# Substitutions in a minibinder against FliE

A lone tyrosine sits near the C-terminus of FliE, a flagellar hook-basal body protein from Legionellaceae, on a helix that mixes hydrophobic and charged side chains. A 76-residue minibinder is modelled with its two helices against this surface. All structures and effects described here are computed, by comparing predicted interfaces, and none is measured.

Target sequence: MSDINTVNLINQMKTLAAQAEGIKPDSGLNHASFSSVFQQALNQVNELSQTADSLKTRFEIGDPNVSLGEVMIASQKSNLGFEATLRVRNKLVQAYQDIMNMPV

Starting binder: PSLKEKIEAKLKELGKFIAKETKDVVNELIDLIINDEPAYEKYADQKIEGFKNRVEKRIRETVKEIRELRREAASQ

Each variant is compared with the parent sequence, meaning the best design so far. Residues belong to the binder unless identified as the target's.

## Valine in place of Ile7, glutamine in place of Tyr40, asparagine in place of Phe51

Predicted affinity for this variant is severely compromised. In the parent sequence, Phe51 on helix 2 rests against target Leu92 and Tyr96, whereas Tyr40 only grazes target Arg87 and Ile7 has no consistent partner. The variant cannot be placed reliably on FliE. Exchanging a hydrophobic ring for a small polar amide is the likeliest cause, although the three effects cannot be separated.

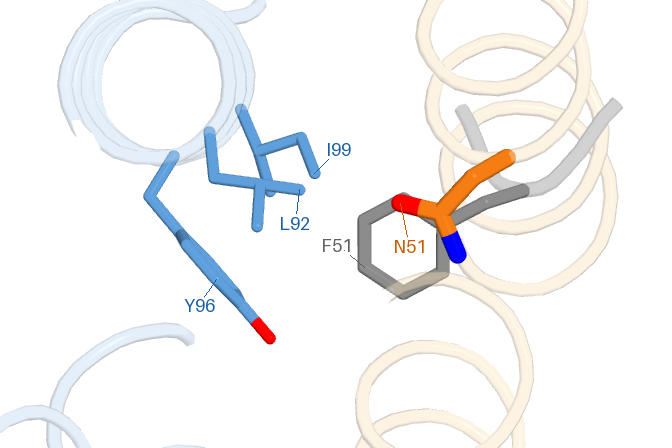
Asparagine in place of Phe51 near target Leu92, Tyr96 and Ile99, with the old side chain gray, the new one orange and target residues blue. Throughout, dashed lines are the polar contacts of just the one model drawn; only those that persist from model to model count as bonds in the text.

## Serine in place of Ile34, leucine in place of Phe51, tryptophan in place of Glu56

With these substitutions, the binder is expected to fall far short of the parent sequence. No dependable binding arrangement emerges. Leucine keeps position 51 hydrophobic but lacks the broad ring, and tryptophan adds bulk where Glu56 meets target Met102. Either could disturb the fit, and Ser34 may contribute even though Ile34 has no steady contact here.

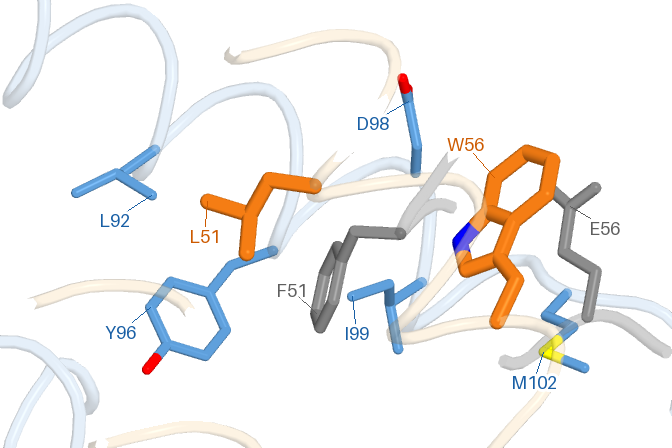
Tryptophan in place of Glu56 and leucine in place of Phe51, with target Leu92, Tyr96 and Met102.

## Tyrosine in place of Ile59

Tyr59 appears detrimental to predicted binding. Ile59, on helix 2, lies against target Met102, and with tyrosine the binder's position becomes uncertain. A longer, rigid side chain tipped with a hydroxyl may fit this nonpolar spot poorly.

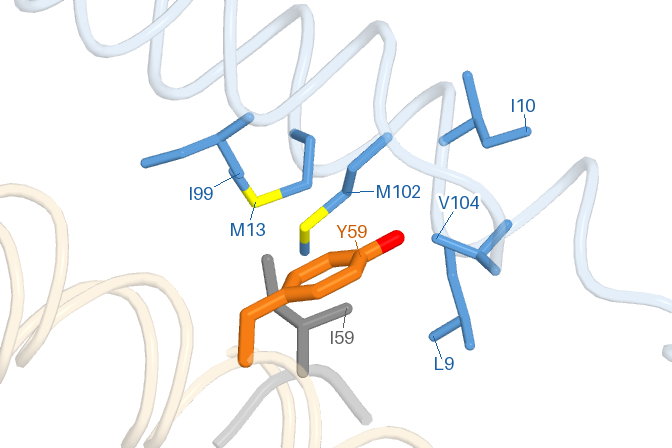
Tyrosine in place of Ile59, with target Leu9, Met13, Ile99 and Met102.

## Valine in place of Ile18, tyrosine in place of Asp45

For this variant, binding is predicted to deteriorate. Ile18 on helix 1 only brushes target Tyr96, but Asp45 on helix 2 forms a salt bridge with target Lys91. The variant has no well-defined placement. Losing the negative charge is a plausible explanation, though the shorter Val18 may share responsibility.

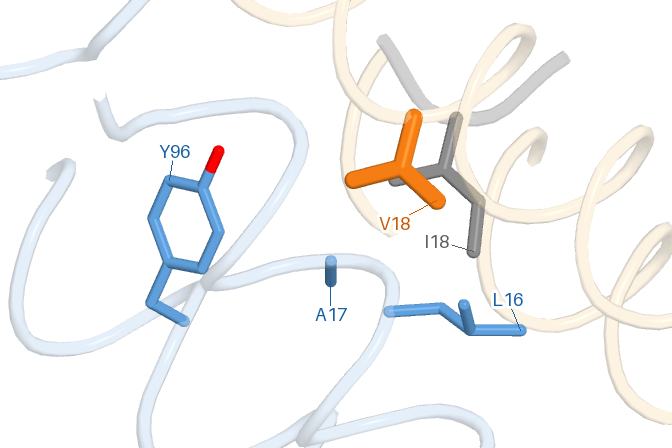
Valine in place of Ile18, with target Leu16, Ala17 and Tyr96.

## Glutamine in place of Lys12, leucine in place of Lys52

Computed affinity for this pair is compromised. Lys12 makes no regular contact, while Lys52 on helix 2 both touches target Asp98 and pairs with its charge. Leucine cannot form that salt bridge, which may account for the decline, but the modelled complex is too uncertain to confirm it.

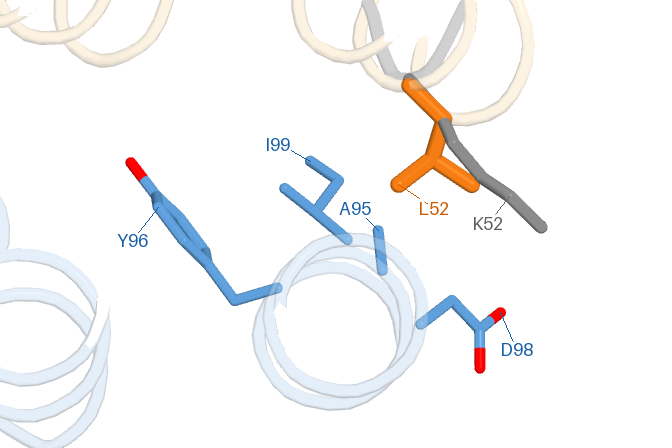
Leucine in place of Lys52, overlaid on the parent complex near target Ala95, Asp98 and Ile99.

## Arginine in place of Glu56

With Arg56 included, the binder is expected to track the parent sequence closely. Arginine lies against target Met102 just as glutamate does, suggesting that this contact depends on the side chain's carbon stem more than its charge. Elsewhere, Glu41 gains a salt bridge to target Lys91 and Val25 loses contact with target Leu92. The substitution is not kept.

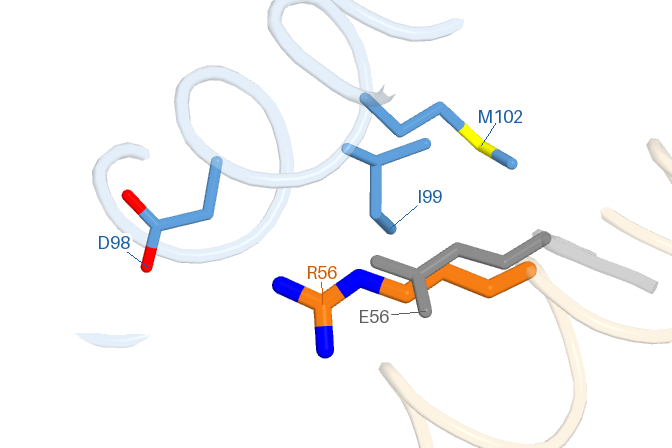
Arginine in place of Glu56, with target Asp98, Ile99 and Met102.

## Valine in place of Thr22

Val22 appears inconsequential for predicted binding. Thr22 on helix 1 touches target Phe34 and Tyr96 and hydrogen-bonds to the latter. Valine, similar in shape but without a hydroxyl, preserves the packing and gives up the bond, while contacts along helix 2 rearrange. The hydrogen bond therefore seems dispensable, although Thr22 stays.

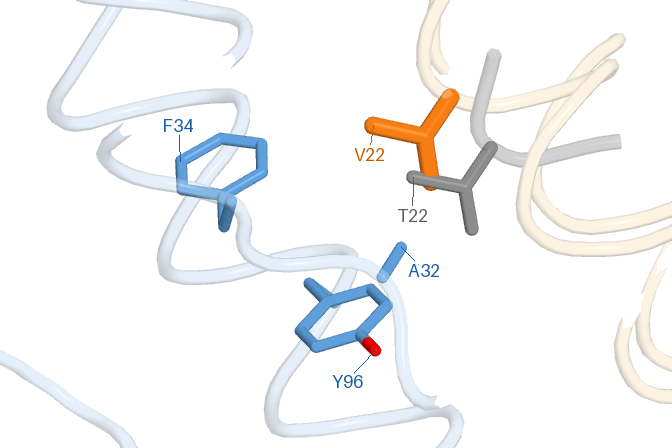
Valine in place of Thr22, with target Ala32, Phe34 and Tyr96.

## Methionine in place of Arg60, valine in place of Arg70

For this helix 2 variant, modelled binding persists essentially unchanged. Methionine maintains the contact of Arg60 with target Met102, and Val70 loses a faint touch on target Asn5. The binder shifts, bringing Ile33 against target Gly81 without evident benefit. Neither substitution is retained.

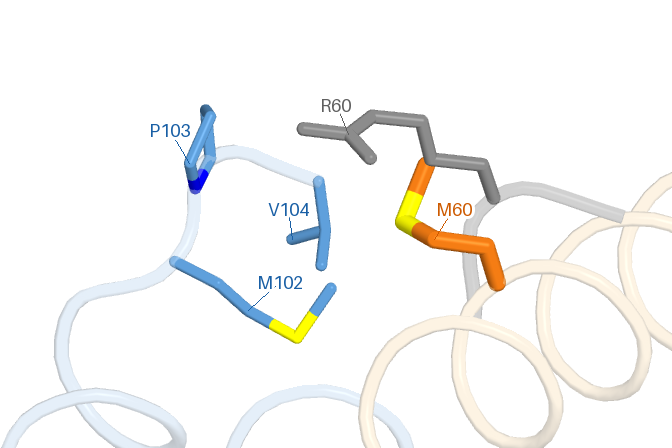
Methionine in place of Arg60, with target Met102, Pro103 and Val104.

## Arginine in place of Asp45

Predicted affinity with Arg45 is severely compromised. The acidic partner of target Lys91 becomes a long, positively charged side chain, and no reliable complex results. Because this substitution stands alone, the loss traces to position 45, probably through repulsion replacing attraction.

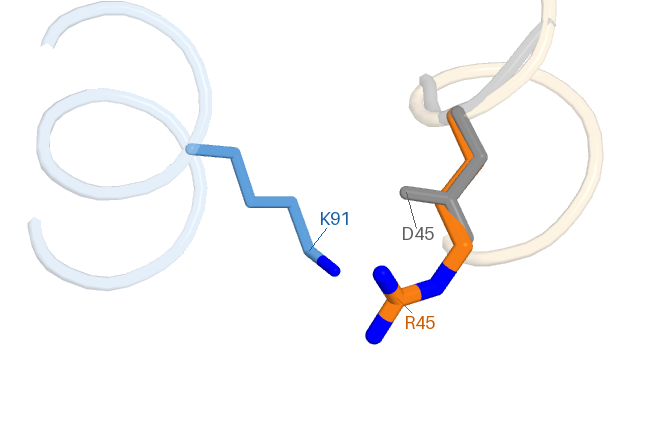
Arginine in place of Asp45, overlaid on the parent complex beside target Lys91.

## Asparagine in place of Asp45

As long as Asn45 is included, the binder is expected to underperform the parent sequence. Asparagine nearly matches aspartate in shape, but offers target Lys91 only a neutral hydrogen bond. Glu41 picks up a salt bridge to that lysine, and Val25 loses target Leu92. Both secondary changes also accompany Arg56 without a net penalty, which points to the missing charge at position 45. The starting binder remains the parent sequence.

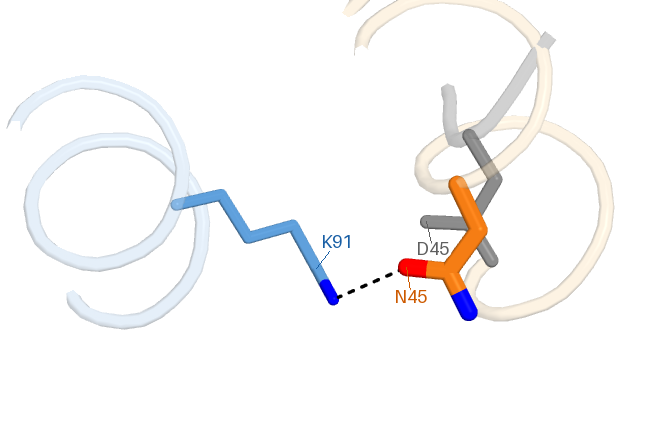
Asparagine in place of Asp45, beside target Lys91.

## Alanine in place of Ile33, isoleucine in place of Arg70

This pair appears beneficial to predicted binding. Ala33 on helix 1 still reaches target Ala84 despite its smaller size. On helix 2, where Arg70 only skims target Asn5, Ile70 settles against target Leu16 and Gln19. Alanine may allow a closer approach, and isoleucine may add useful nonpolar contact, but neither is tested alone. Both enter the parent sequence.

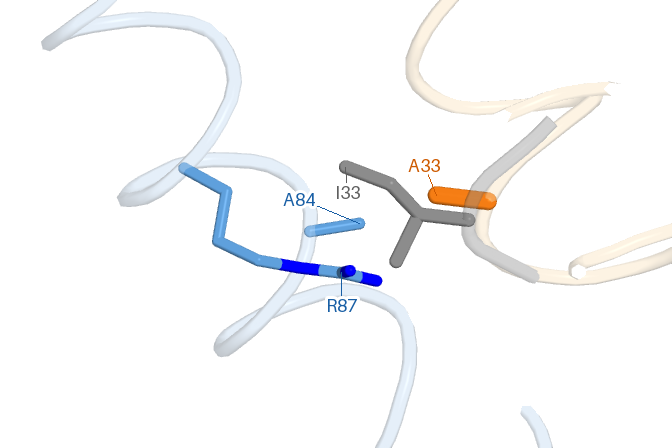
Alanine in place of Ile33 near target Ala84 and Arg87, with the previous binder overlaid on the new complex.

## Serine in place of Tyr40, lysine in place of Ala44, proline in place of Asp45

For this variant, binding is predicted to deteriorate sharply. All three parent residues engage target Lys91, Tyr40 and Ala44 by packing and Asp45 by its salt bridge. The variant has no trustworthy placement, and each change offers a possible reason. Serine removes a ring, lysine brings like charges together, and proline both removes the acid and tends to break helices.

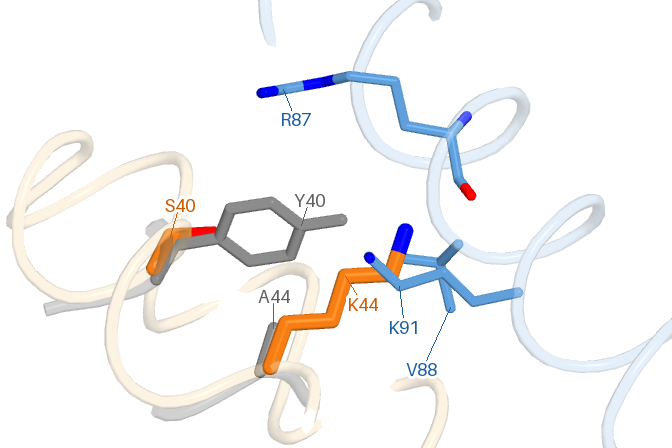
Serine in place of Tyr40 and lysine in place of Ala44, overlaid on the parent complex near target Arg87, Val88 and Lys91.

## Tyrosine in place of Ile18, isoleucine in place of Phe51, tyrosine in place of Arg67

Computed affinity for this combination is compromised. In the current parent sequence, Phe51 spans target Leu92, Ala95, Tyr96 and Ile99, whereas Ile51 scarcely reaches the first of these. Tyr18 makes fuller contact with target Tyr96 and position 67 remains peripheral, while Val26, Tyr40 and Ala44 lose contacts.

Asparagine, leucine and isoleucine at position 51 all occur in poorer variants. This suggests that the aromatic ring matters, although each comes with other substitutions.

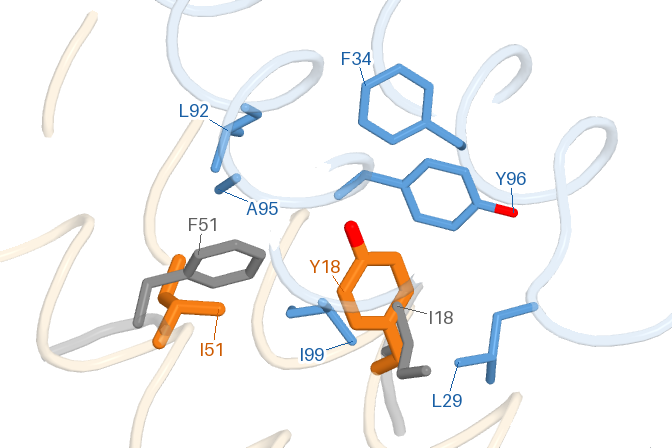
Isoleucine in place of Phe51 and tyrosine in place of Ile18, with target Leu92, Ala95, Tyr96 and Ile99.

## Phenylalanine in place of Leu29

With Phe29 included, the binder is predicted to outbind the parent sequence. Leu29 on helix 1 meets target Val88, while the larger ring also reaches target Ala84, Arg87 and Lys91. Tyr40 gains packing with target Ala84 and a hydrogen bond to target Arg87, whose salt bridge passes from Glu37 to Asp45. The broader coverage seems to outweigh contacts lost by Val26 and Ala33. Phe29 is carried forward.

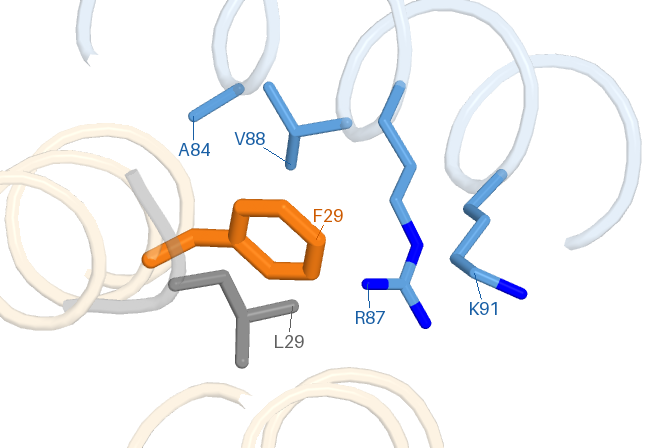
Phenylalanine in place of Leu29, with target Ala84, Arg87, Val88 and Lys91.

## Glutamate in place of Lys4, leucine in place of Phe29, leucine in place of Ala44

Together, these substitutions appear beneficial to predicted binding. Position 29 returns to touching only target Val88, but Leu44 on helix 2 lies against target Arg87 and Lys91, where Ala44 in the parent sequence has no stable contact. Glu41 pairs with target Arg87 as Tyr40 and Asp45 release it, and Arg60 hydrogen-bonds to the backbone of target Pro103.

Arginine and lysine have long nonpolar stems, and Leu44 may take over the job of covering them from Phe29. Position 4 makes no steady contact in either form, though an indirect effect remains possible. All three substitutions enter the parent sequence.

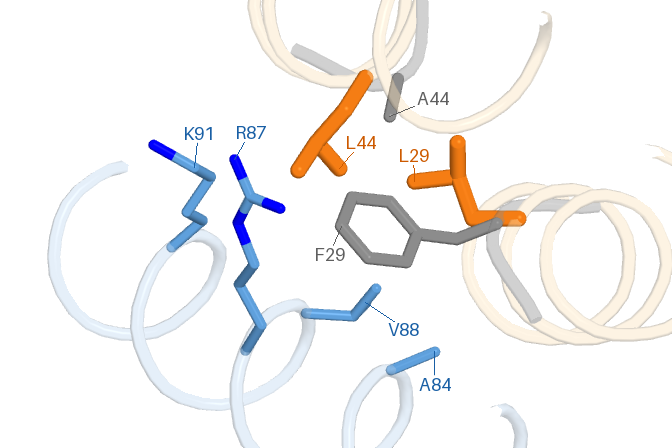
Leucine in place of both Phe29 and Ala44, with target Ala84, Arg87, Val88 and Lys91.

## Serine in place of Ile30, leucine in place of Tyr40, glutamine in place of Glu41

For this variant, modelled binding deteriorates greatly. In the parent sequence, Ile30 meets target Thr85, Tyr40 meets target Ala84, and Glu41 forms a salt bridge with target Arg87. The variant cannot be positioned with confidence. Reducing packing surface on both helices while removing a charge pair may be too costly, but the individual shares are unknown.

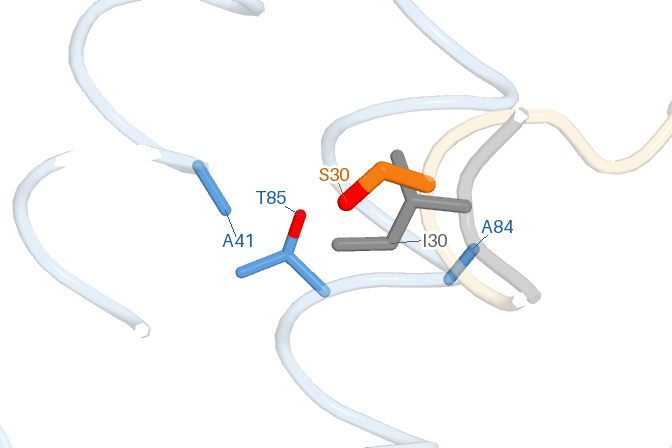
Serine in place of Ile30, overlaid on the parent complex near target Ala41, Ala84 and Thr85.

## Alanine in place of Thr22, isoleucine in place of Val55

Predicted affinity for this pair is essentially unaltered. Ala22 exchanges the hydrogen bond to target Tyr96 for contact with target Phe34, again suggesting that the hydroxyl is optional. On helix 2, isoleucine meets target Ile99 just as valine does. Neither substitution is kept.

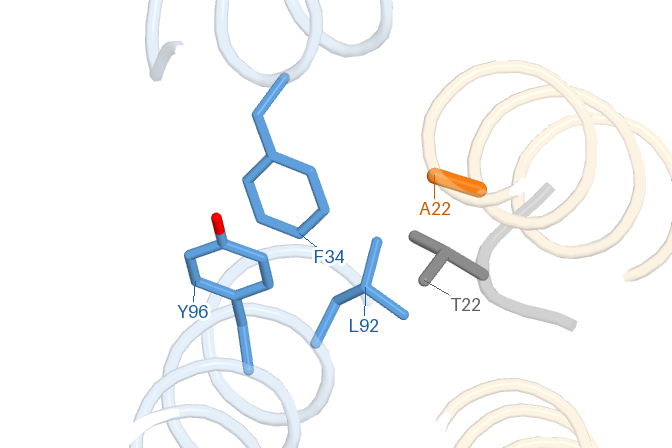
Alanine in place of Thr22, with target Phe34, Leu92 and Tyr96.

## Tryptophan in place of Ile34

As long as Trp34 is included, the binder is expected to underperform the parent sequence. Ile34, at the end of helix 1, now nestles against target Leu48, Lys77 and Gly81. Tryptophan keeps two of these partners but trades target Lys77 for target Gln44. Its bulky ring may suit the space less well, though the contacts alone do not explain the decline.

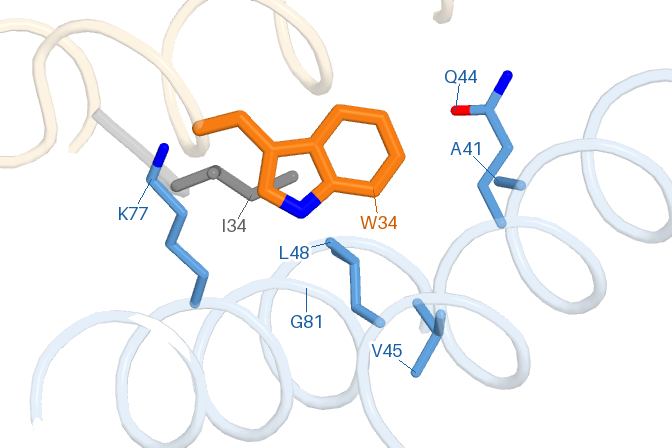
Tryptophan in place of Ile34, with target Gln44, Leu48, Lys77 and Gly81.

## Leucine in place of Ile30, methionine in place of Glu56, lysine in place of Arg67

This combination appears inconsequential for predicted binding. Position 30 moves from target Thr85 to target Ala41 and Ala84, and Met56 reaches target Asp98 and Ile99 as well as Met102. However, hydrogen bonds disappear between position 67 and target Thr6, and between Arg60 and the backbone of target Pro103. Gains and losses may cancel, and the parent sequence stands.

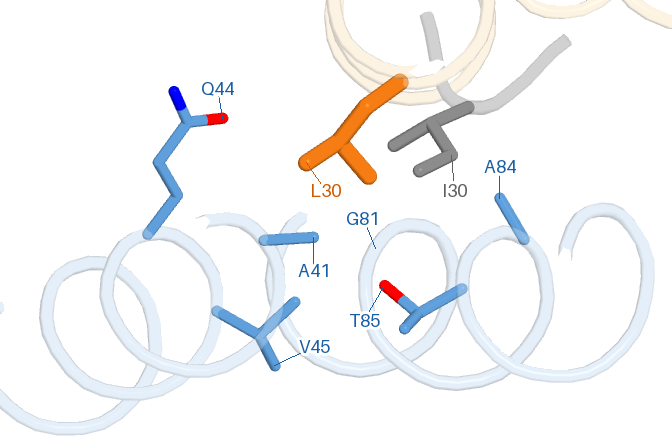
Leucine in place of Ile30, with target Ala41, Ala84 and Thr85.

## The resulting design and the preferences of FliE

The best design carries glutamate in place of Lys4, alanine in place of Ile33, leucine in place of Ala44 and isoleucine in place of Arg70. Its predicted binding is far better than that of the starting binder, and its interface is modelled with confidence.

Final sequence: PSLEEKIEAKLKELGKFIAKETKDVVNELIDLAINDEPAYEKYLDQKIEGFKNRVEKRIRETVKEIRELIREAASQ

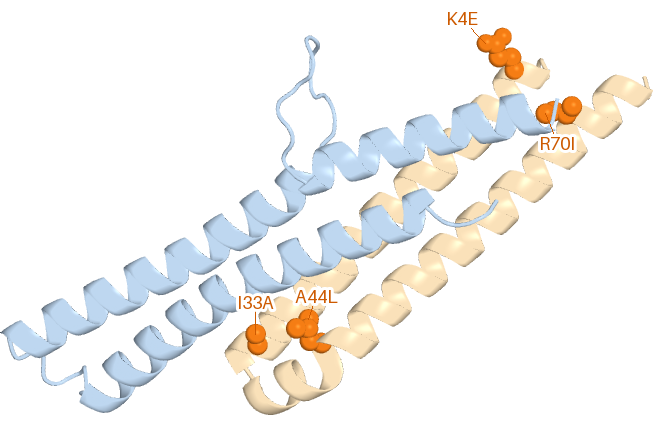
The final complex, with FliE pale blue, the binder pale orange and side chains that differ from the start as orange spheres.

The predictions favor a hydrophobic face centered on an aromatic residue, Phe51, against target Leu92, Ala95 and Tyr96. Ile18, Val25, Ile48 and Val55 add to this patch, while Val26 covers target Val37 and Phe38, Leu29 meets target Val88, and Ile30 meets target Thr85. Toward either end, isoleucine is preferred to the large aromatics tried at positions 34 and 59. A small residue at 33 and a hydrophobic one at 70 are favored as a pair, although Ile70 changes partners and finally rests on target Met1.

Around target Arg87 and Lys91, the predictions favor acids for the charged tips and nonpolar cover for the stems. Asp45 is the best-supported acid, accompanied by Glu41, and the cover can come from Leu44 or Phe29. Lys52 similarly complements target Asp98. Position 22 tolerates small nonpolar residues, and positions 56 and 60 accept other long, flexible side chains beside target Met102.

The predictions argue most directly against neutralizing or reversing the charge of Asp45, and against tryptophan at 34 or tyrosine at 59. On the less direct evidence of combined substitutions, they also discourage removing the ring of Phe51, removing the charge of Lys52, or disrupting Ile30, Tyr40 and Glu41 together.